# Designing a nanobody against a bacterial P-II protein

The target is the bacterial putative nitrogen regulatory protein P-II glnB-like protein 1.

Target sequence: MKMIQAIVRPEKANDVVLSLEKTGILALTRMDVMGHGRQRGIHVGTIHYAEIAKVFFMIVVENHDMDRAVNAIRIAACTGNPGDGKIFVSSLLESRTIRESGKSVASQKITDHESTPLSGKGV

Starting nanobody, numbered sequentially along the chain: QVQLVESGGGLVQPGGSLRLSCVASGFTVSSYHINWFRQAPGKEREFVAGVGKSSDDTYYADSVKGRFTVSRDDAKNTVYLQMNSLKPEDTGVYYCKRESYDIEKNLWGQGTQVTVSS

A model of the two together, with the target as the first chain:
């Protein structure tokens, strides 16, 4: 498995979600962050801001999905200008779902698993 | 019972054509992204092509662009991969996959062998 971490412009964040969805990459988490990059911040009137608002994506994919996911993000987020952001890819040893189906050993000799039909939405 | 079954693989000469079928059971194929993958001996599975919920929403790996076409027949609940101008590098087991929001609930077919040999 691969972990993809992408920092993108806030105005491109929805385009990134749509681009990933069109390629069948559906599970993601996003957060609003403040970046201190190679840009010297921004000016609003006489005030200088050293940090710039960005959107951070965390995406876990199977190895065979990695290149497709990275390309979908890059194409959707790119303006060609400084401050477009960055994509980091790392190996992920494992992922575990927090919700479990299971019952006490004394009352259940058969493990119950919920099969959840998945259609068009994230978990 | 939810499953995917691939068919249409075989032996073909370079420059030849094959059409693969992926028949879905227990769900409606148009409700999901359905992707094609292939695996050569000793290599990892690689993405080939896919179709989204709209049948016009198709996408391809660079290595197959212009040679392969993915399509869907909703009446037959089937996704197709038309493979033209086949090369020896296209040899492998071809799988269809139903993409899921939960990566642990992805659904794979059993695969169909494609061999391109001179």
């Amino acid at each position: 498995m691969k972990m993809i971490q992408a920092i993108v412009r806030p105005e491109k964040a929805n385009d990134v979600v749509l681009s990933l969805e069109k390629t069948g990459i559906l599970a993601l988490t996003r957060m609003d962050v403040m970046g201190h990059g190679r840009q010297r911040g921004i000016h609003v009137g006489t005030i200088h801001y050293a940090e710039i608002a960005k959107v951070f994506f965390m995406i876990v994919v199977e190895n065979h999905d990695m290149d497709r996911a990275v390309n979908a993000i890059r194409i959707a987020a790119c303006t060609g200008n400084p401050g477009d952001g960055k994509i980091f890819v790392s190996s992920l040893l494992e992922s575990r779902t927090i919700r479990e189906s299971g019952k006490s050993v004394a009352s259940q000799k058969i493990t119950d698993h919920e099969s959840t039909p998945l259609s068009g939405k994230g978990v | 019972q939810v499953q995917l079954v691939e068919s249409g693989g075989g032996l073909v000469q370079p420059g030849g054509s094959l059409r693969l079928s992926c028949v879905a059971s227990g769900f409606t194929v148009s409700s999901y992204h359905i992707n094609w993958f292939r695996q050569a001996p000793g290599k990892e599975r690689e993405f080939v092509a896919g179709v989204g919920k709209s049948s016009d929403d198709t996408y391809y790996a660079d290595s197959v662009k212009g040679r392969f076409t993915v399509s869907r027949d909703d009446a037959k609940n089937t996704v197709y991969l038309q493979m033209n101008s086949l090369k020896p590098e296209d040899t492998g087991v071809y799988y269809c996959k139903r993409e899921s929001y939960d990566i642990e609930k992805n659904l794979w077919g059993q695969g169909t062998q494609v061999t391109v040999s001179s």

All structures and binding effects here come from computation, not measurement.

## Step 1: N35R

Would the N35R variant bind the target more weakly than the starting design, or more strongly?

Prediction: More weakly, most likely.

A long, positive arginine replaces a small, neutral residue in the binder's CDR1 loop. Neither version can be placed reliably on the target, so contacts cannot explain the loss.

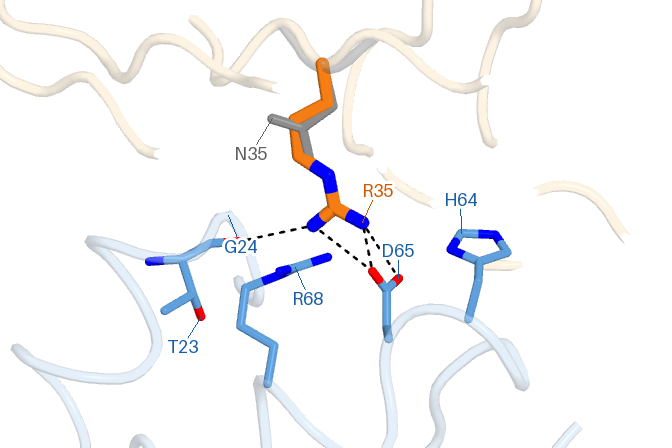
N35R near target Thr23, Gly24 and Asp65, with the old binder laid onto the new pose (old side chain gray, new orange, target residues blue). Each close-up shows one of several predicted models, with close polar atoms joined by dashes; some don't hold up in repeat predictions, and the text doesn't count them.

## Step 2: Y59L+E99L+D102N

Suppose someone swaps in Y59L+E99L+D102N. Is that an upgrade for binding?

Prediction: No, a downgrade.

The binder gives up an aromatic ring in CDR2 and two negative charges in CDR3. Its placement remains uncertain, and no single change can be blamed.

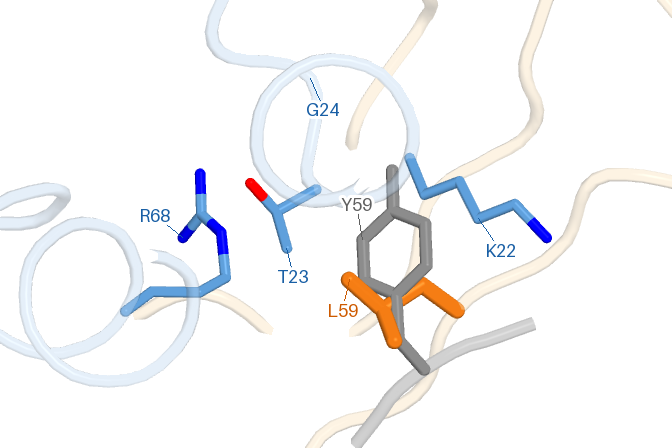
Y59L near target Lys22, Thr23, Gly24 and Arg68.

## Step 3: Y101S

Does the Y101S variant gain or lose affinity for the target?

Prediction: It loses affinity.

Serine keeps a hydroxyl at this CDR3 position but lacks tyrosine's broad ring. There are still no trustworthy contacts to interpret, and the starting design stays.

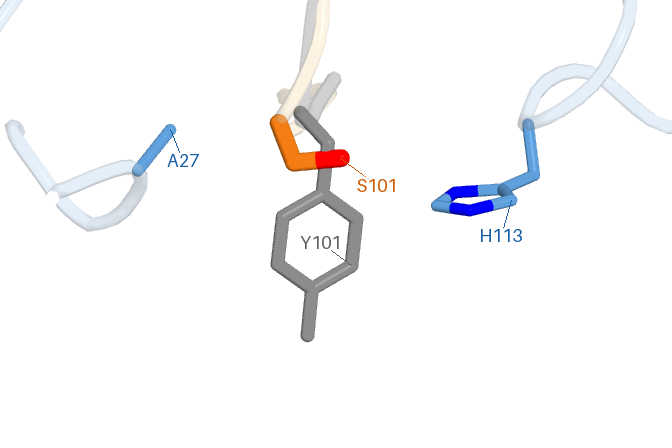
Y101S near target Ala27 and His113, with the old binder laid onto the new pose.

## Step 4: E104Y+K105Y

Would E104Y+K105Y make binding weaker or stronger?

Prediction: Much stronger, most likely.

With two charged CDR3 residues turned into tyrosines, the binder now has a credible pose. Both rings rest against target Thr97 and Glu100. Binder Tyr105 also hydrogen-bonds to that glutamate and contacts target His113 and Glu114.

Tyrosine plausibly suits this polar patch because it combines a packing surface with a hydrogen-bond donor. The changes share the credit, and both carry forward.

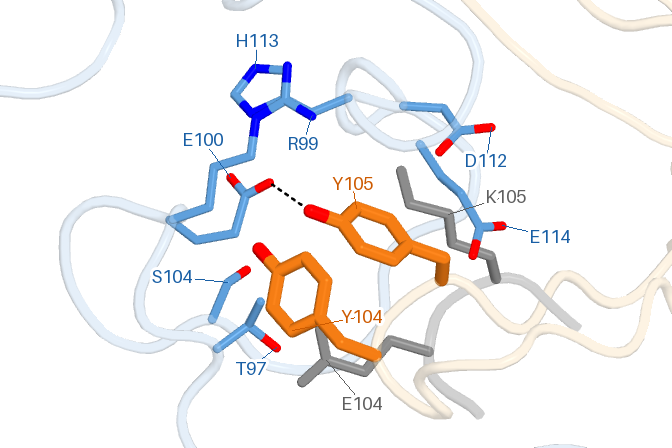
E104Y+K105Y among target Thr97, Glu100, His113 and Glu114.

## Step 5: E99W

Suppose E99W goes into the best design so far. Is that an upgrade?

Prediction: No, a large downgrade.

The binder's CDR3 Glu99 lies against target Gly24 and Leu26, close to the like charge of target Asp65. Tryptophan removes that repulsion, yet the pose becomes uncertain. Its double ring may be too bulky here.

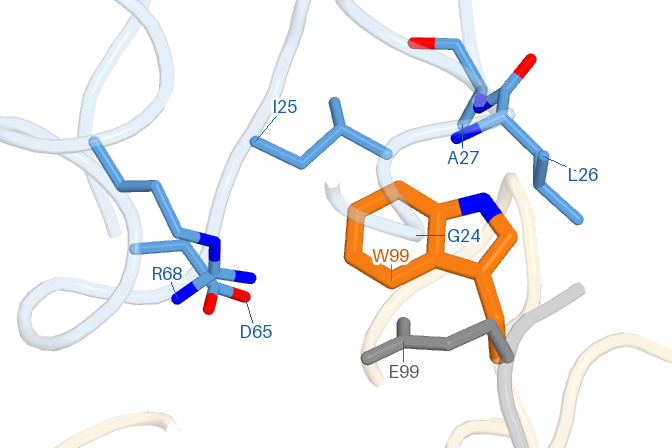
E99W laid onto the earlier pose, near target Gly24, Leu26 and Asp65.

## Step 6: E99Y+D102E+Y105S

Does the E99Y+D102E+Y105S variant gain or lose affinity?

Prediction: It loses a great deal.

Within CDR3, this puts a ring at 99, lengthens the acid that hydrogen-bonds to target Thr97, and removes the tyrosine bonded to target Glu100. No dependable pose remains, and any of the three could be responsible.

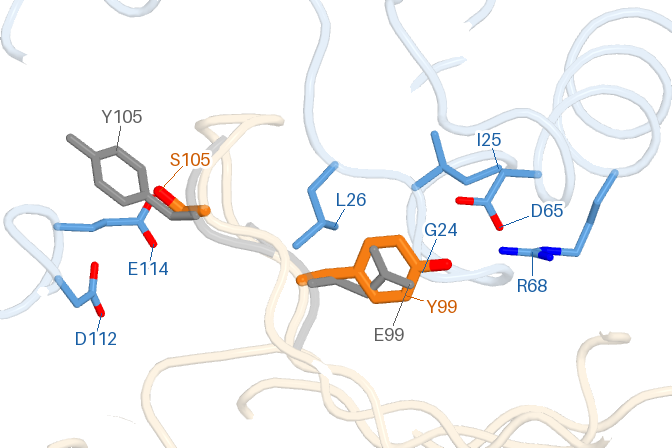
E99Y and Y105S laid onto the earlier pose, with target Leu26, Asp65 and Glu114.

## Step 7: K97A+I103F+Y105P

Would K97A+I103F+Y105P bind more weakly than the best design so far, or more strongly?

Prediction: Far more weakly, most likely.

In CDR3, binder Lys97 forms salt bridges with target Glu62 and Asp65, while binder Ile103 sits against target Met1 and Val60. Alanine cannot make those bridges, phenylalanine needs more room, and proline at 105 lacks tyrosine's aromatic ring and hydroxyl. The variant has no clear placement, and these possible costs cannot be separated.

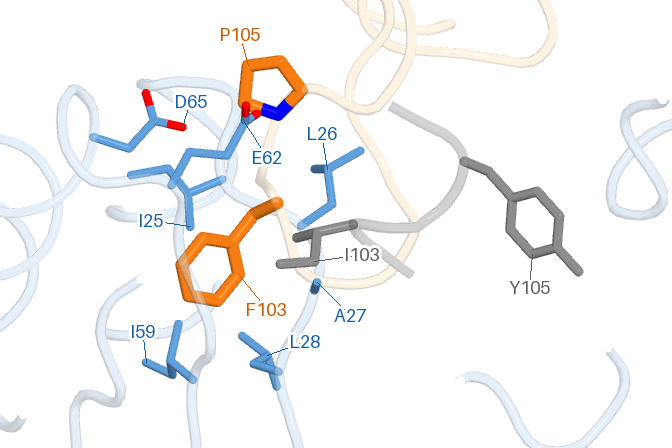
I103F and Y105P laid onto the earlier pose, with target Leu26, Ala27 and Glu62.

## Step 8: K97S+R98H

Would swapping in K97S+R98H be an upgrade for binding?

Prediction: No, a steep downgrade.

Alongside Lys97's salt bridges, the binder's Arg98 pairs with target Asp112. Serine and a mostly neutral histidine are poor substitutes for these charges, and the pose becomes unreliable. The acidic target residues probably favor a positive start to CDR3.

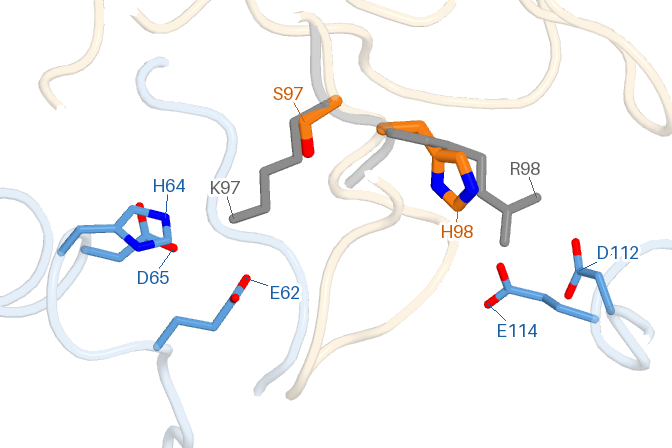
K97S+R98H laid onto the earlier pose, near target Glu62, Asp65 and Asp112.

## Step 9: S100G+Y104S

Does S100G+Y104S raise or lower affinity?

Prediction: It lowers affinity sharply.

CDR3 loses the serine that hydrogen-bonds to target Glu114 and a ring covering target Thr97 and Glu100. Glycine may also loosen the loop. The variant cannot be placed with confidence, so the step 4 design stays.

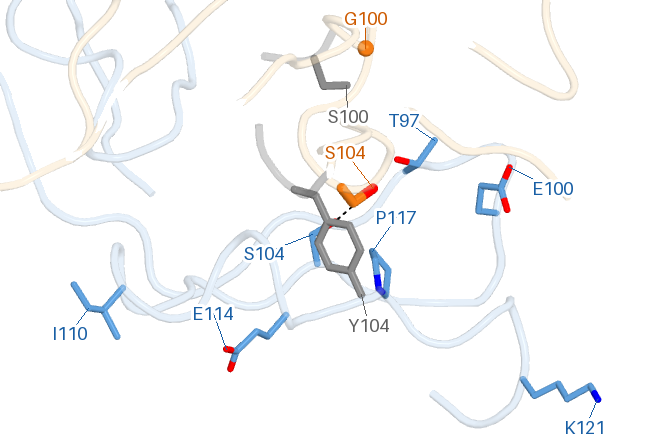
S100G+Y104S with target Thr97, Glu100 and Glu114.

## Step 10: E99P

Would the E99P variant bind more weakly or more strongly?

Prediction: Much more strongly, most likely.

Proline keeps this CDR3 position against target Leu26 and removes the negative charge near target Asp65. Elsewhere, binder Glu44 gains contact with target His64.

Charge relief cannot be the whole story, since tryptophan also removes the charge. Proline's compact shape, or its stiffening of the backbone, probably matters too. E99P carries forward.

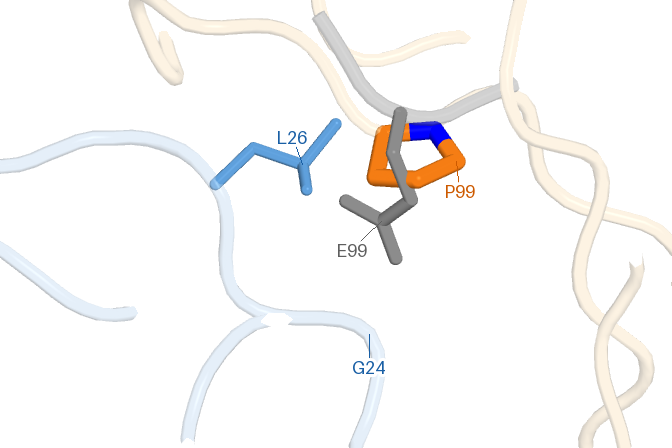
E99P beside target Gly24 and Leu26, with the old binder laid onto the new pose.

## Step 11: N106Y

Suppose someone adds N106Y. Is that an upgrade?

Prediction: No, a major downgrade.

The binder's CDR3 Asn106 hydrogen-bonds to target Glu62. With tyrosine there, no convincing pose emerges. This isolated change suggests that a short amide fits where a long aromatic side chain does not, although both can donate hydrogen bonds.

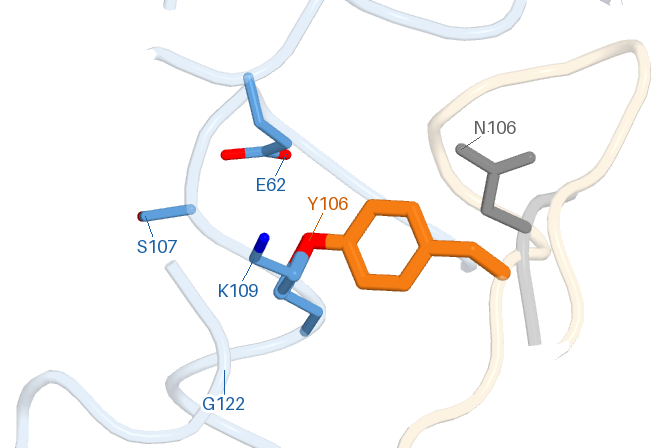
N106Y near target Glu62, Ser107 and Lys109.

## Step 12: N35Q+Y104K

Does the N35Q+Y104K variant gain or lose affinity?

Prediction: It loses affinity.

In CDR1, binder Asn35 only grazes target Gly24, whereas glutamine hydrogen-bonds to the backbone of target Thr23. In CDR3, Lys104 forms a salt bridge with target Glu100 but gives up tyrosine's packing across target Thr97, Glu100, Lys103, Ser104 and Lys109.

The pose shifts too, moving binder His33 off target Leu26 and onto Gly24. The new polar bonds apparently do not repay the lost packing.

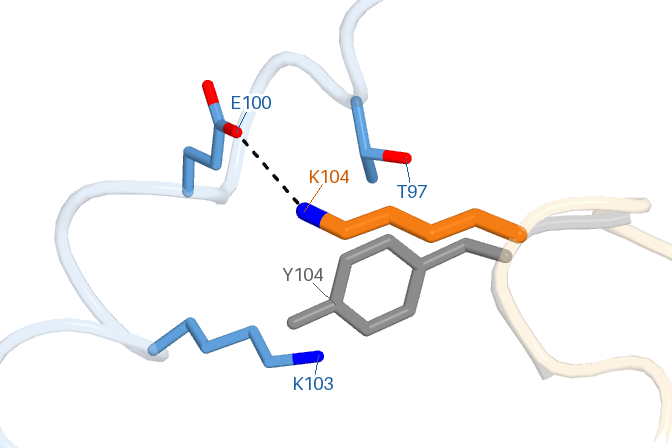
Y104K near target Thr97, Glu100 and Lys103, with the old binder laid onto the new pose.

## Step 13: H33W+K53W+D57N

Would H33W+K53W+D57N make binding weaker or stronger?

Prediction: Much weaker, most likely.

Like the histidine it replaces, CDR1 Trp33 leans on target Glu21 and Leu26, but it loses the hydrogen bond to Glu21. In CDR2, D57N removes a salt bridge with target Lys22, while position 53 makes no lasting contact before or after. The binder shifts, and its Glu44 and Phe47 leave target His64 and Thr23, respectively. Together, these losses may explain the drop.

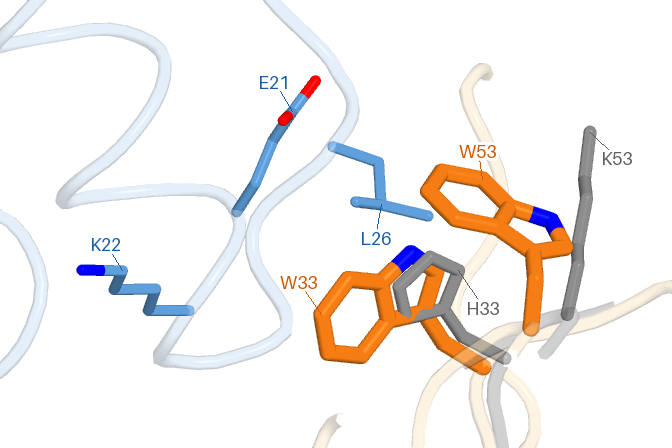
H33W and K53W with target Glu21, Lys22 and Leu26.

## Step 14: H33W+N35G+D57N

Suppose H33W+N35G+D57N goes into the best design so far. Is that an upgrade?

Prediction: Yes, an upgrade.

The pose shifts, and binder Trp33 and Asn57 both hydrogen-bond to the backbone of target Lys22. Trp33 now covers target Thr23 and Gly24. Binder Tyr59 gains contact with target Thr23, and binder Lys97 bonds to target His64, although some framework contacts with target His64 and Arg68 disappear.

The only differences from step 13 are keeping binder Lys53 and adding N35G. Gly35 has no stable target contact, but it may make room for the nearby tryptophan. Avoiding K53W could also matter. All three changes carry forward.

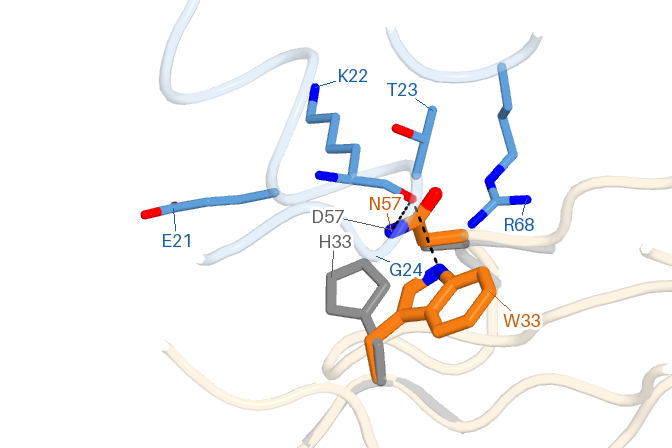
H33W and D57N near target Lys22, Thr23 and Gly24, with the old binder laid onto the new pose.

## Step 15: I34V

Does the I34V variant gain or lose affinity?

Prediction: Neither; affinity is about the same.

Neither side chain at this CDR1 position consistently touches the target. The pose moves, but the small hydrophobic trim seems tolerated. The binder keeps Ile34.

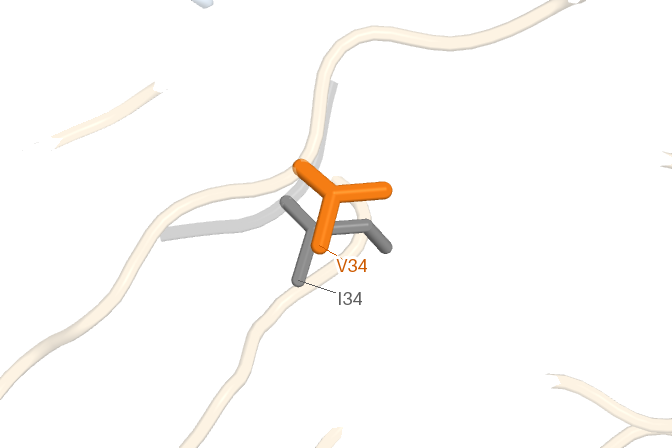
I34V, with no target residue close enough to draw.

## Step 16: W33Y+Y104S

Would W33Y+Y104S bind more weakly than the best design so far, or more strongly?

Prediction: More weakly, most likely.

In a shifted pose, binder Tyr33 still meets target Thr23 and Gly24 but lacks tryptophan's bond to the target Lys22 backbone. Binder Tyr104 spans target Thr97, Glu100, Val105 and Leu118, whereas serine merely brushes the surface. Either loss could contribute.

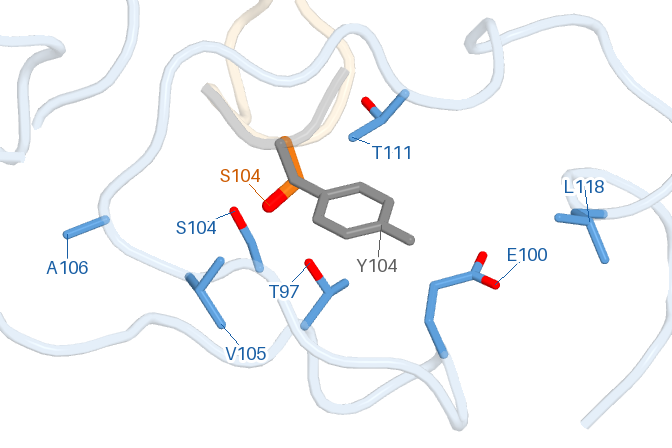
Y104S with target Thr97, Glu100, Val105 and Leu118.

## Step 17: P99Y+S100G

Would swapping in P99Y+S100G be an upgrade?

Prediction: No, a downgrade.

Binder Tyr99 trades proline's contact with target Leu26 for hydrogen bonds to target Asp65 and Arg68. Its CDR3 neighbor at 100 only skims the target either way. As the pose shifts, binder Ile103 gains packing on target Val61 and Glu62, but binder Asn57 loses its bond to the target Lys22 backbone.

Removing proline and adding glycine may loosen the loop enough to outweigh the new contacts.

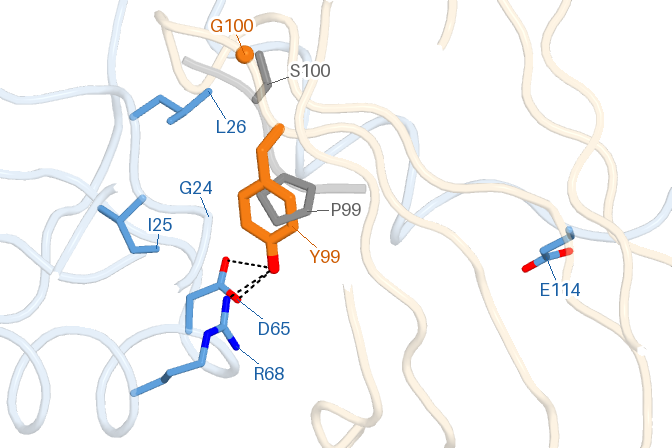
P99Y+S100G near target Gly24, Leu26, Asp65 and Arg68.

## Step 18: Y101W+I103W

Does the Y101W+I103W variant gain or lose affinity?

Prediction: It loses a lot.

In CDR3, Trp103 engages target Met1 and Val60 more fully than isoleucine does, but Trp101 keeps little of tyrosine's contact with target Leu26. The binder moves, breaking its Asp102 bond to target Thr97 and its Tyr104 contact with target Glu100. The extra bulk seems to unseat the loop, and neither change is kept.

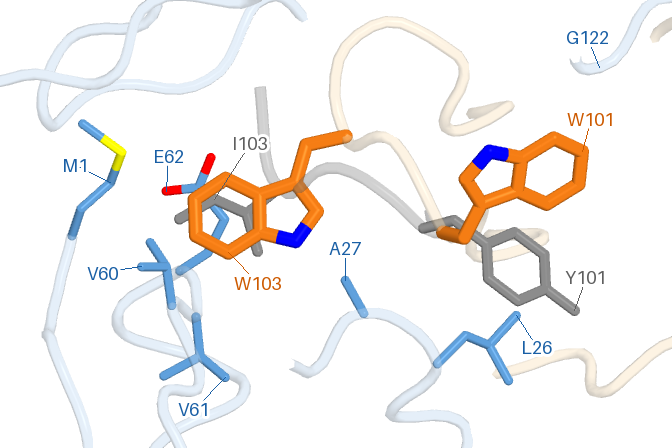
Y101W+I103W with target Met1, Leu26, Ala27 and Val60.

## What this target wants from a binder

The best design overall comes from step 14. It carries H33W+N35G+D57N+E99P+E104Y+K105Y, has a confidently modelled interface, and is predicted to bind far better than the start.

Final sequence: QVQLVESGGGLVQPGGSLRLSCVASGFTVSSYWIGWFRQAPGKEREFVAGVGKSSDNTYYADSVKGRFTVSRDDAKNTVYLQMNSLKPEDTGVYYCKRPSYDIYYNLWGQGTQVTVSS

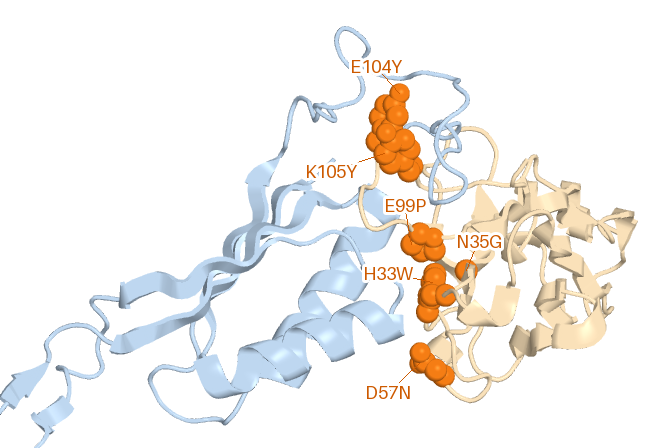
The final complex, with the target pale blue, the binder pale orange and side chains that differ from the start as orange spheres.

The predictions favor an interface led by CDR3. Tyrosines at binder positions 104 and 105 cover target Thr97 and Glu100, while a compact proline at 99 and a tyrosine at 101 meet target Leu26. Polar partners surround them: binder Lys97 for target Glu62 and Asp65, binder Asn106 for target Glu62, and binder Asp102 for target Thr97.

Outside CDR3, they favor binder Trp33, Gly35 and Asn57 as a set, with the tryptophan and asparagine bonding to the backbone of target Lys22 and binder Tyr59 packing alongside. Framework aromatics Phe37, Phe47 and Trp108 cover the target's His64 and Arg68 patch.

The predictions argue against an acid or a bulky aromatic at binder position 99, tyrosine at 106, and paired tryptophans at 101 and 103. Combinations that remove binder Lys97, Tyr104 or Tyr105 also fare poorly. They favor preserving the packing and shape of CDR3 over trading them for a new hydrogen bond or salt bridge.